# Substitutions in a nanobody against a YlxR domain protein

A surface crowded with carboxylates is awkward to bind. Charged side chains are well hydrated, and a binder that covers them has to make up for the water it displaces. The site considered here, on a YlxR domain-containing protein from the Terrabacteria group, posed that problem across helix, strands and loops, where glutamates and aspartates lay among aliphatic residues and a lysine.

Target sequence: MKQRKVPMRKCVASQEMFPKKHLIRIVRTPDNEIIIDPSGKKSGRGAYLCAKLEYIDMAQKKKALDRALKAQVPSEIYDELREVVKGMDLNE

Starting nanobody (VHH) sequence: QLQLVESGGGLVQAGGSMRLSCAASRNIRFFSVGWHRQAPGKQRELVAKIRHGRTNYADSVKGRFTISRDNTKNTVYLQMNSLKVEDTAVYYCAAIDHYDDEEYWGQGTQVTVSS

The two are predicted to dock like this:
């Protein structure tokens, strides 16, 4: 399957490219809050992570969000991401 | 459908201390929770907020007020020290779920600081 017409972004955990619709954006806002950005429209430094539990676990182990957002990322963000993924009902 | 109930308000002398509690009807672990206040004839203002251990305070209360949370009790606290007459207001607890941007508000609790 070709990917030329779908927007692609890099998952910070795996460094692989995925269709944007399979990714969750996490943002560090200008006031230094780390939030999950499901719309992709919140202001700040963003990073993308594949919306699957295995990639969330990988990102946490590798501190991938800390590097991408240039900030310490609380463990609660990864717990919140797991809850979001469980609620999305996404399958490939 | 989140309910927030404030408690702990009342009358206190200037220079005194008071602790407000905001009890949530369900888990608010991932919410941004804040205290706002509204003095008579004034606009409601943010006093303090907490999310994932990060806190922010209005300049007028820095060093005197401390916000904290106990997720096992679904409760957020505002410890108010060195109270001043200008701290007199109705204090409201508010919670925001950033996933869907829904806001929830409590009914308010009166804090009166006497000179």
């Amino acid at each position: 399957m070709k990917q030329r017409k779908v927007p692609m972004r890099k998952c910070v955990a795996s460094q692989e490219m995925f269709p944007k619709k399979h990714l969750i954006r996490i943002v560090r806002t200008p006031d230094n809050e780390i939030i999950i950005d499901p719309s992709g429209k919140k202001s700040g430094r963003g990073a993308y992570l594949c919306a699957k539990l295995e990639y969330i676990d990988m990102a946490q182990k590798k501190k991938a969000l800390d590097r991408a957002l240039k900030a310490q990322v609380p463990s609660e963000i990864y717990d919140e991401l797991r809850e979001v993924v469980k609620g999305m009902d996404l399958n490939e | 459908q989140l309910q927030l109930v404030e408690s702990g308000g009342g009358l206190v002398q200037a220079g005194g201390s008071m602790r407000l509690s905001c009890a949530a009807s369900r888990n608010i672990r991932f919410f941004s929770v804040g205290w706002h206040r509204q003095a008579p004839g004034k606009q409601r203002e943010l006093v303090a907020k907490i999310r994932h251990g990060r806190t922010n305070y209005a300049d007028s209360v820095k060093g005197r007020f401390t916000i904290s949370r106990d997720n096992t009790k679904n409760t957020v606290y505002l410890q108010m020290n060195s109270l001043k007459v200008e701290d007199t207001a109705v204090y409201y607890c508010a919670a925001i779920d950033h996933y869907d941007d829904e806001e929830y508000w409590g009914q308010g609790t009166q804090v009166t600081v006497s000179s």

Nothing was measured at the bench, and all structures and effects on binding were computed predictions. Residues are numbered sequentially along each chain, not by an antibody scheme. Each mutant was built on and compared with the template, meaning the best design up to that point. The first template was the starting nanobody, which could not be placed on the target with confidence.

## Phe30Ser

Phe30Ser, in the binder's CDR1, ranked worse than the template. It exchanged a large aromatic side chain for a small hydroxyl-bearing one. Neither design had a reliable pose, so no particular contact could account for the result. Phe30 was kept.

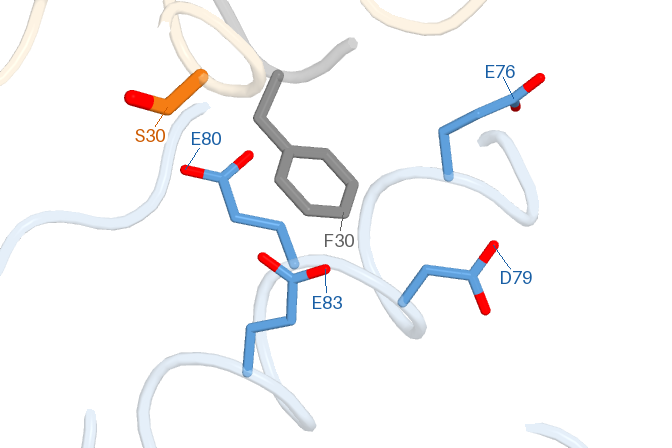
Phe30Ser beside target Glu76, Asp79, Glu80 and Glu83, with the old side chain in gray, the new one in orange and target residues in blue. In every panel, a dashed line is a polar contact in that particular model; the discussion ignores those that don't recur across predictions.

## Arg51Ser and His98Val

The pair Arg51Ser and His98Val was predicted to impair binding. CDR2 lost a long cationic side chain, while CDR3 traded an imidazole for a branched hydrocarbon. Losing positive charge may have been costly against an acidic site, but the pose remained uncertain and the effects could not be separated. The template was unchanged.

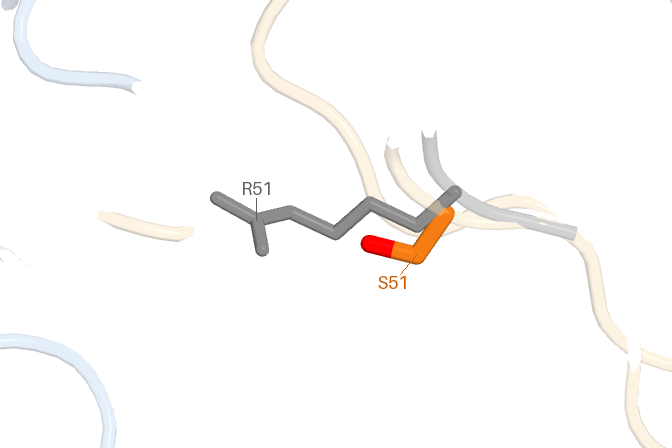
Arg51Ser, with the old binder laid onto the new pose and no target residue near enough to draw.

## Phe30Leu

With Phe30Leu, the nanobody ranked worse. Leucine preserved the hydrophobic character that serine had removed, which suggested that hydrophobicity alone was not enough at this CDR1 position. There was still no dependable pose against which to check that idea, and phenylalanine stayed.

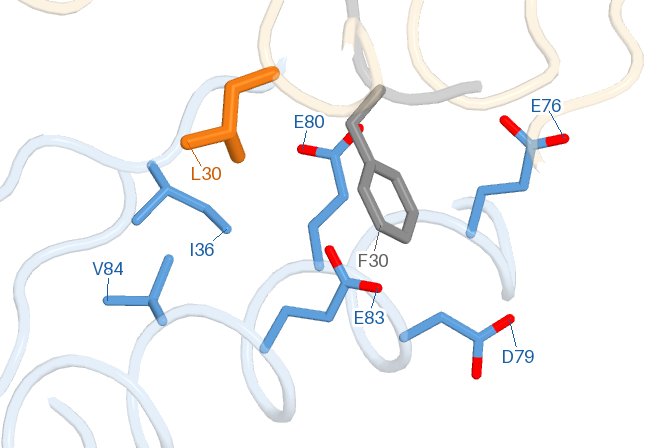
Phe30Leu with target Ile36, Glu76, Asp79, Glu80, Glu83 and Val84.

## Ser32Arg and His52Phe

Together, Ser32Arg and His52Phe were predicted to improve binding. The nanobody now took up a well-defined pose, in which Phe52 of CDR2 lay against target Pro74, Glu76 and Ile77, where a loop runs into the helix. Arg32, in CDR1, made no persistent contact with the target.

A phenyl ring plausibly suited the proline and isoleucine better than the more polar imidazole had, although this mutant did not isolate its contribution. Both substitutions entered the template.

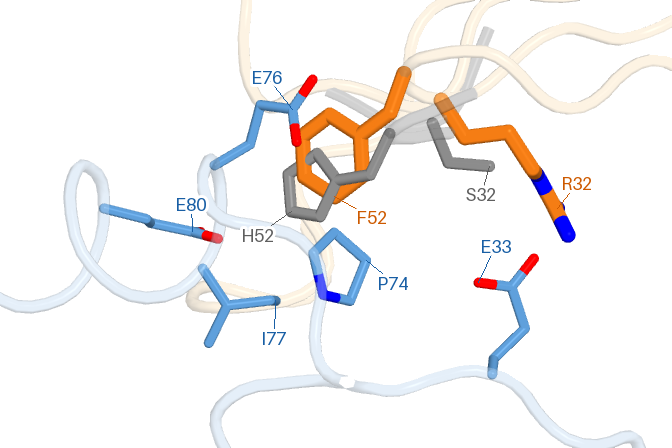
His52Phe and Ser32Arg with target Glu33, Pro74, Glu76, Ile77 and Glu80.

## Phe30Tyr and Arg54Gly

The mutant carrying Phe30Tyr and Arg54Gly ranked far worse. In the template, Phe30 rested on the target helix at Asp79, Glu80 and Glu83, and Arg54 of CDR2 formed a salt bridge with target Glu33. The mutant could no longer be placed reliably. Tyrosine's hydroxyl may have been hard to accommodate, while glycine removed a charge and may have loosened the loop. Either could have been responsible, and neither was kept.

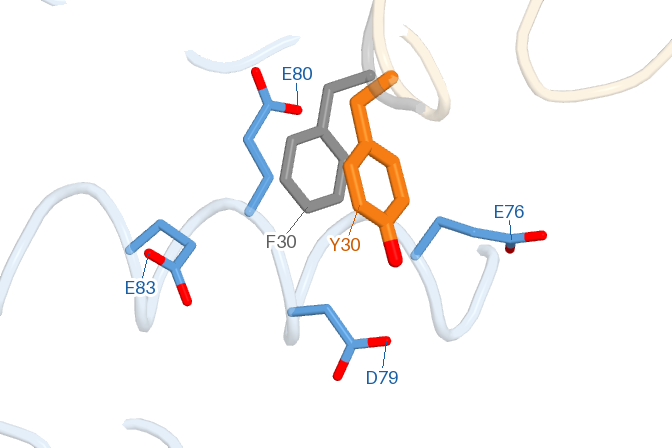
Phe30Tyr, laid onto the template's pose, with target Glu76, Asp79, Glu80 and Glu83.

## Arg51Val and His98Lys

Combining Arg51Val with His98Lys was predicted to be strongly deleterious. Binder Arg51 had engaged a target strand through a salt bridge to Glu33 and a hydrogen bond to the Ile34 backbone, and binder His98 had leaned on the neighbouring target Ile35. Valine's side chain could supply neither polar interaction, and a flexible lysine was probably a poor replacement for a ring against isoleucine. The pose became uncertain, and the template stood.

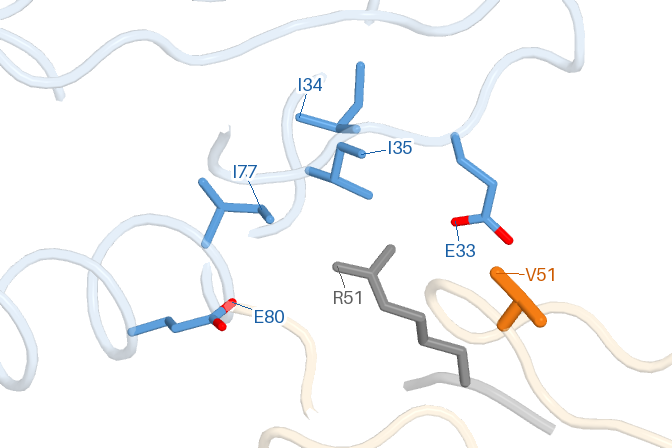
Arg51Val, laid onto the template's pose, with target Glu33, Ile34, Ile35, Ile77 and Glu80.

## Phe31Met

Phe31Met, in CDR1, ranked better than the template. Neither the phenylalanine nor the methionine touched the target consistently, so direct contacts did not explain the gain. The slimmer, more flexible side chain might have helped the loop settle around its neighbour Phe30. Met31 was carried forward.

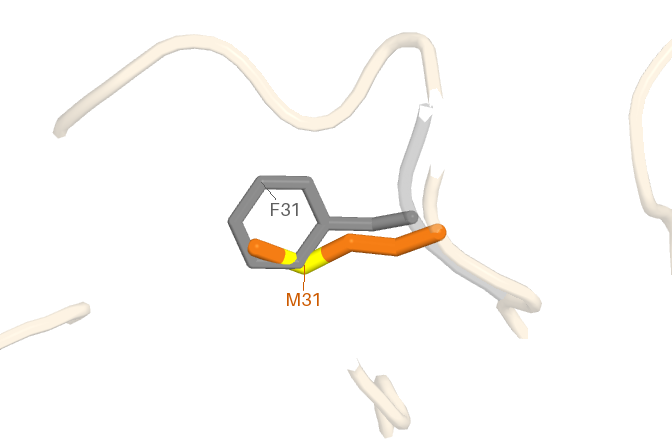
Phe31Met, with no target residue close enough to be shown.

## Arg51Ile and Arg54Asn

Arg51Ile with Arg54Asn was predicted to impair binding severely. Both CDR2 arginines had been paired with target Glu33, and Arg51 had also hydrogen-bonded to the target backbone at Ile34. With shorter, neutral residues in their places, no convincing pose emerged. This fitted a need for positive charge facing Glu33, without showing which arginine mattered more. Both arginines were retained.

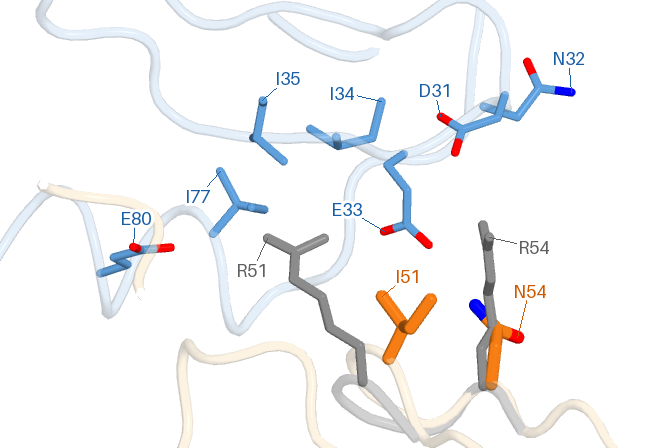
Arg51Ile and Arg54Asn, laid onto the template's pose, with target Asp31 through Ile35, Ile77 and Glu80.

## Arg51Asn and His98Leu

A far worse ranking followed from Arg51Asn and His98Leu. The nanobody adopted a different pose, in which Asn51 only grazed target Ile35 and Glu80 and the arginine's bonds to Glu33 and Ile34 were gone. Binder His98 had packed against target Ile35 and made a backbone hydrogen bond to target Lys42, whereas Leu98 sat on target Pro38. The new hydrophobic contact apparently did not compensate for what was lost, and the mutant was set aside.

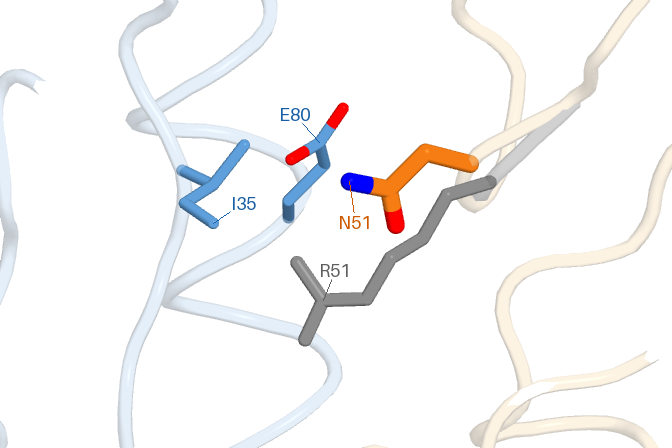
Arg51Asn with target Ile35 and Glu80, the old binder laid onto the new pose.

## Tyr99Asp and Asp101Leu

In CDR3, Tyr99Asp plus Asp101Leu was predicted to be highly deleterious. Tyr99 had covered a nonpolar patch formed by target Ile36, Pro38 and Val84, and Asp101 had formed a salt bridge with target Lys42. The mutant offered a carboxylate to the hydrocarbon patch and a hydrocarbon to the lysine, and it had no trustworthy pose. Either mismatch could have caused the decline. Neither substitution was adopted.

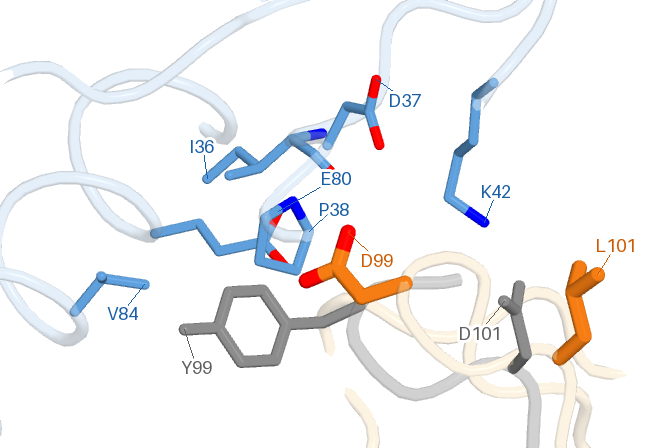
Tyr99Asp and Asp101Leu, laid onto the template's pose, with target Ile36, Asp37, Pro38, Lys42, Glu80 and Val84.

## Asp100Leu

Asp100Leu was predicted to be beneficial. This CDR3 position had no lasting target contact before or after the substitution. Elsewhere, however, binder Asp97 ceased to lie close to the like-charged target Glu80. The gain may therefore have been indirect, arising from a loop adjustment that eased repulsion or from less negative charge near an acidic surface. Leu100 joined the template.

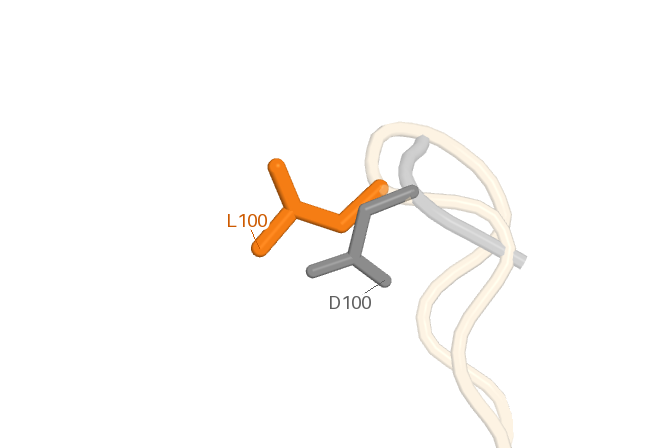
Asp100Leu, with no target residue within drawing distance.

## Phe30Ile

On its own, Phe30Ile ranked far worse. The phenyl ring had lain across target Asp79, Glu80 and Glu83, and with isoleucine the nanobody lost its defined placement. Acidic side chains have methylene groups beneath their charged tips, and a broad, flat ring probably covered these better than a branched chain could. That reading also agreed with the serine and leucine results. Phe30 remained.

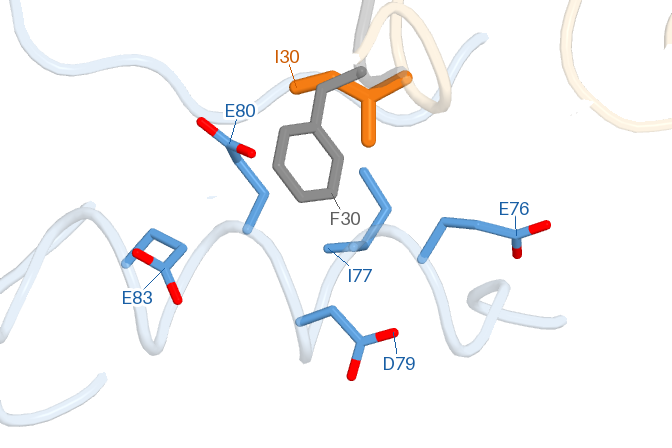
Phe30Ile with target Glu76, Ile77, Asp79, Glu80 and Glu83.

## Phe30Asn and His98Val

Phe30Asn and His98Val together were predicted to impair binding greatly. They removed the ring that lay on the target helix and the ring that lay on target Ile35. The resulting pose was too uncertain to show whether the backbone hydrogen bond to target Lys42 survived. Given the sensitivity of binder position 30, the result said little about valine at 98. The template was left as it was.

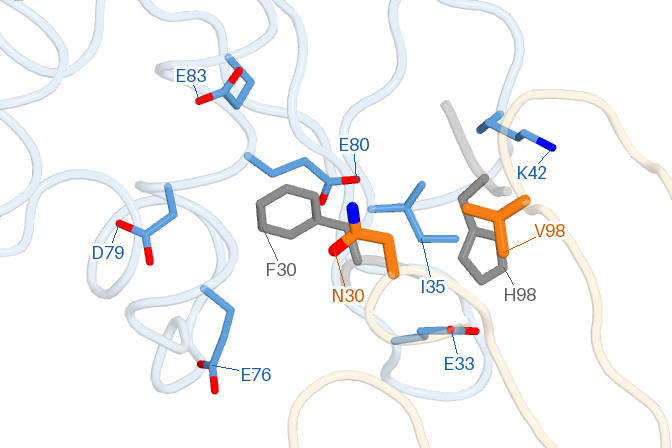
Phe30Asn and His98Val with target Glu33, Ile35, Lys42, Glu76, Asp79, Glu80 and Glu83.

## Arg29Phe and Asp101Ser

The mutant with Arg29Phe and Asp101Ser ranked much worse than the template. Arg29 of CDR1 had both packed against and formed a salt bridge with target Asp79, while binder Asp101 had paired with target Lys42. Neither replacement carried a charge, and no reliable pose was found. Lost ion pairing was a likely cause, though each position's share was unresolved. Both substitutions were dropped.

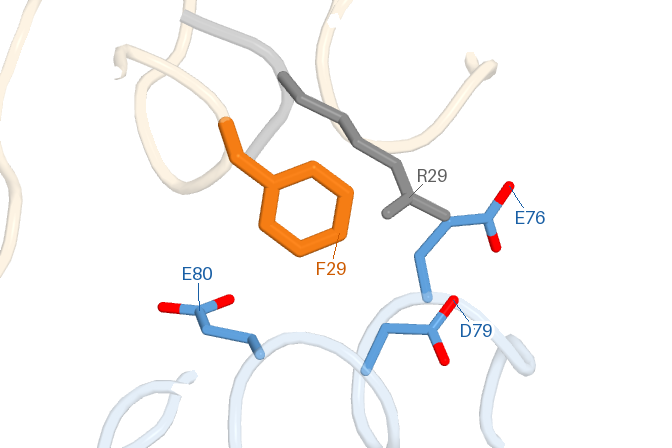
Arg29Phe with target Glu76, Asp79 and Glu80.

## Arg32Ser and Glu102Lys

Arg32Ser, paired with Glu102Lys, was predicted to improve binding. Neither position, in CDR1 and CDR3 respectively, held a steady target contact in either design, so the interface offered no direct explanation. The pair made the binder's net charge more positive, which may have suited the acidic site. The return to serine also showed that Arg32 was dispensable in this background, consistent with Phe52 having contributed to the earlier gain. This mutant became the template.

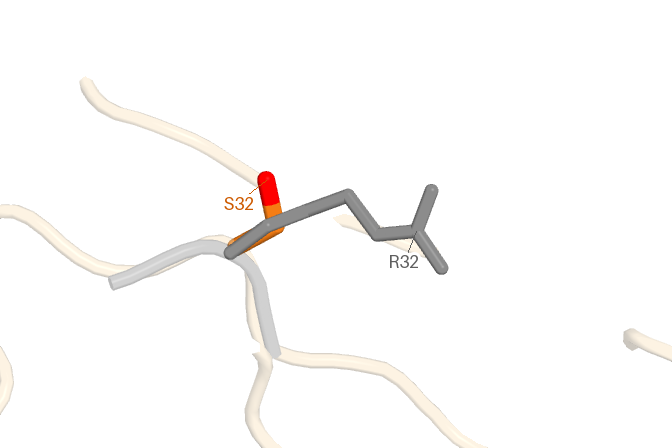
Arg32Ser, with no target residue near enough to appear.

## Arg29His

Arg29His ranked worse. Where arginine had packed against target Asp79 and formed a salt bridge with it, histidine merely brushed target Glu76. Histidine is shorter and mostly uncharged at neutral pH, so this single substitution suggested that reach and positive charge were useful here. Arg29 was kept.

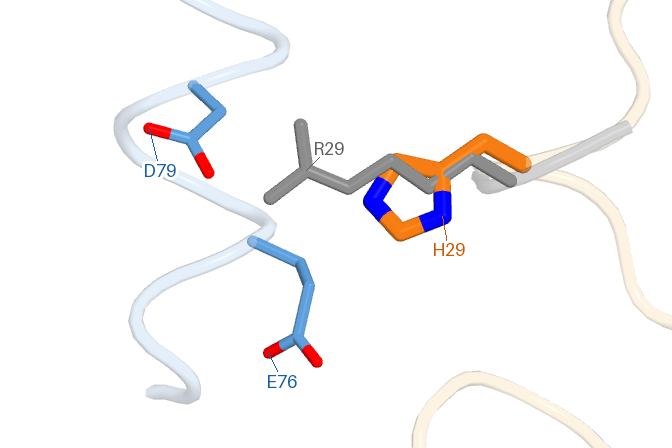
Arg29His with target Glu76 and Asp79.

## Phe52Asn

Phe52Asn was predicted to be strongly deleterious. Asparagine still lay against target Pro74 and Glu76, but it lacked the phenyl ring's contact with target Ile77. The size of the effect suggested that nonpolar coverage extending to this isoleucine was important, as did the earlier gain when histidine gave way to phenylalanine. The template retained Phe52.

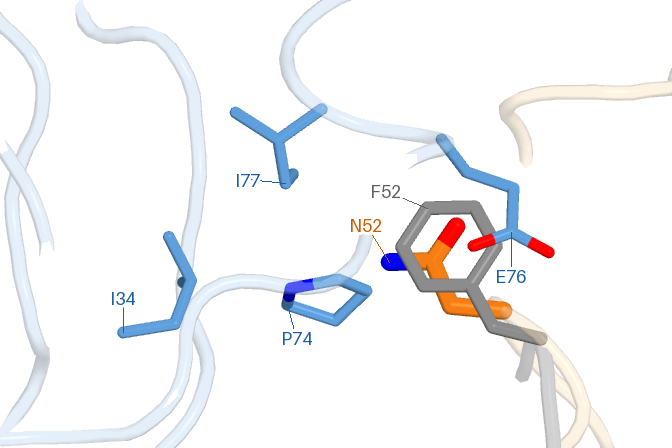
Phe52Asn with target Ile34, Pro74, Glu76 and Ile77.

## Ser32Arg and Asp97Ala

With Ser32Arg and Asp97Ala, the nanobody ranked far worse. Neither original residue had a stable target contact. Ala97 in CDR3 likewise made none, Arg32 only skimmed target Glu33, and binder Arg51 gained a salt bridge with target Glu80.

These contacts did not explain the decline. Earlier templates had tolerated Arg32, so one possibility was that Asp97 helped shape CDR3, but that substitution was never tested alone. The pair was not carried forward.

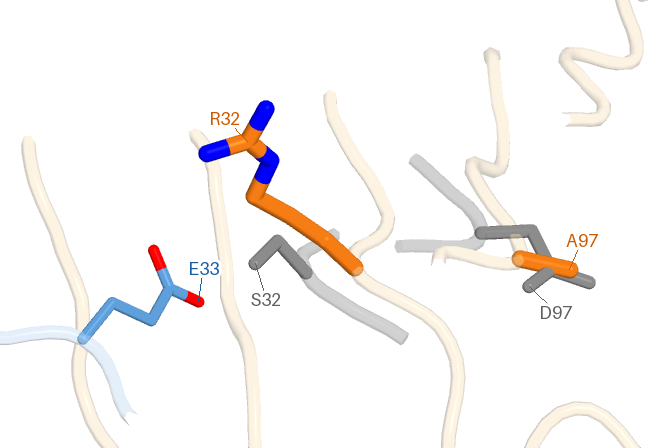
Ser32Arg and Asp97Ala with target Glu33.

## The best design and what the target favored

The best design was the template established by Arg32Ser and Glu102Lys. It ranked far better than the starting nanobody and had a confidently predicted interface. Because position 32 had returned to serine, it differed from the start by Phe31Met, His52Phe, Asp100Leu and Glu102Lys.

Final sequence: QLQLVESGGGLVQAGGSMRLSCAASRNIRFMSVGWHRQAPGKQRELVAKIRFGRTNYADSVKGRFTISRDNTKNTVYLQMNSLKVEDTAVYYCAAIDHYLDKEYWGQGTQVTVSS

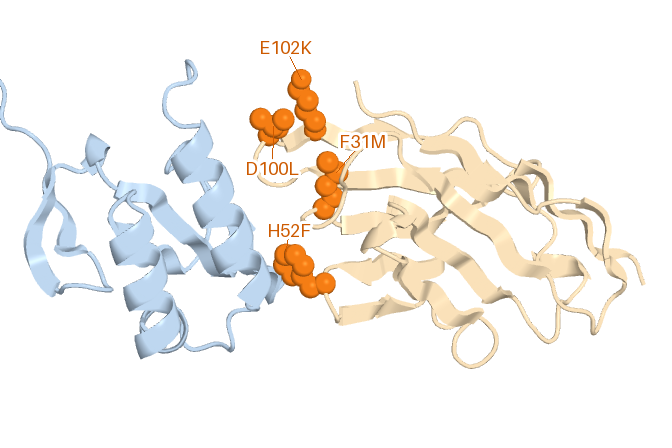
The whole final complex, with the target in pale blue, the binder in pale orange and side chains that differ from the start as orange spheres.

The predictions favored rings laid on the nonpolar parts of this charged site. Binder Phe30 covered the target helix at Glu76, Asp79, Glu80 and Glu83, and binder Phe52 covered target Pro74, Glu76 and Ile77. Single substitutions supported phenylalanine at both positions. In CDR3, His98 rested on target Ile35 with a backbone hydrogen bond to target Lys42, and Tyr99 lay over target Ile36, Pro38 and Val84, although these rings were only ever replaced alongside another residue.

Around the rings, the predictions favored complementary charges and hydrogen bonds. Binder Arg29 paired with target Asp79, binder Arg51 with target Glu33 and the Ile34 backbone, and binder Asp101 with target Lys42. Binder Arg54, earlier a partner of Glu33, hydrogen-bonded to the backbone of target Asn32 in the final complex. Of these, only Arg29 was tested alone. Away from direct contact, the preferred design had methionine at 31, leucine at 100, and serine at 32 together with lysine at 102.

On this evidence, the changes to avoid were aliphatic or small polar residues at binder position 30, a small polar residue at 52, and loss of the CDR3 rings or of the charges facing target Glu33, Asp79 and Lys42. Making the binder more positive was not enough in itself, since Ser32Arg with Asp97Ala did so and ranked far worse. The predictions favored a binder that put rings on the target's exposed hydrocarbon, long cationic side chains by its carboxylates and an acidic side chain by its lysine.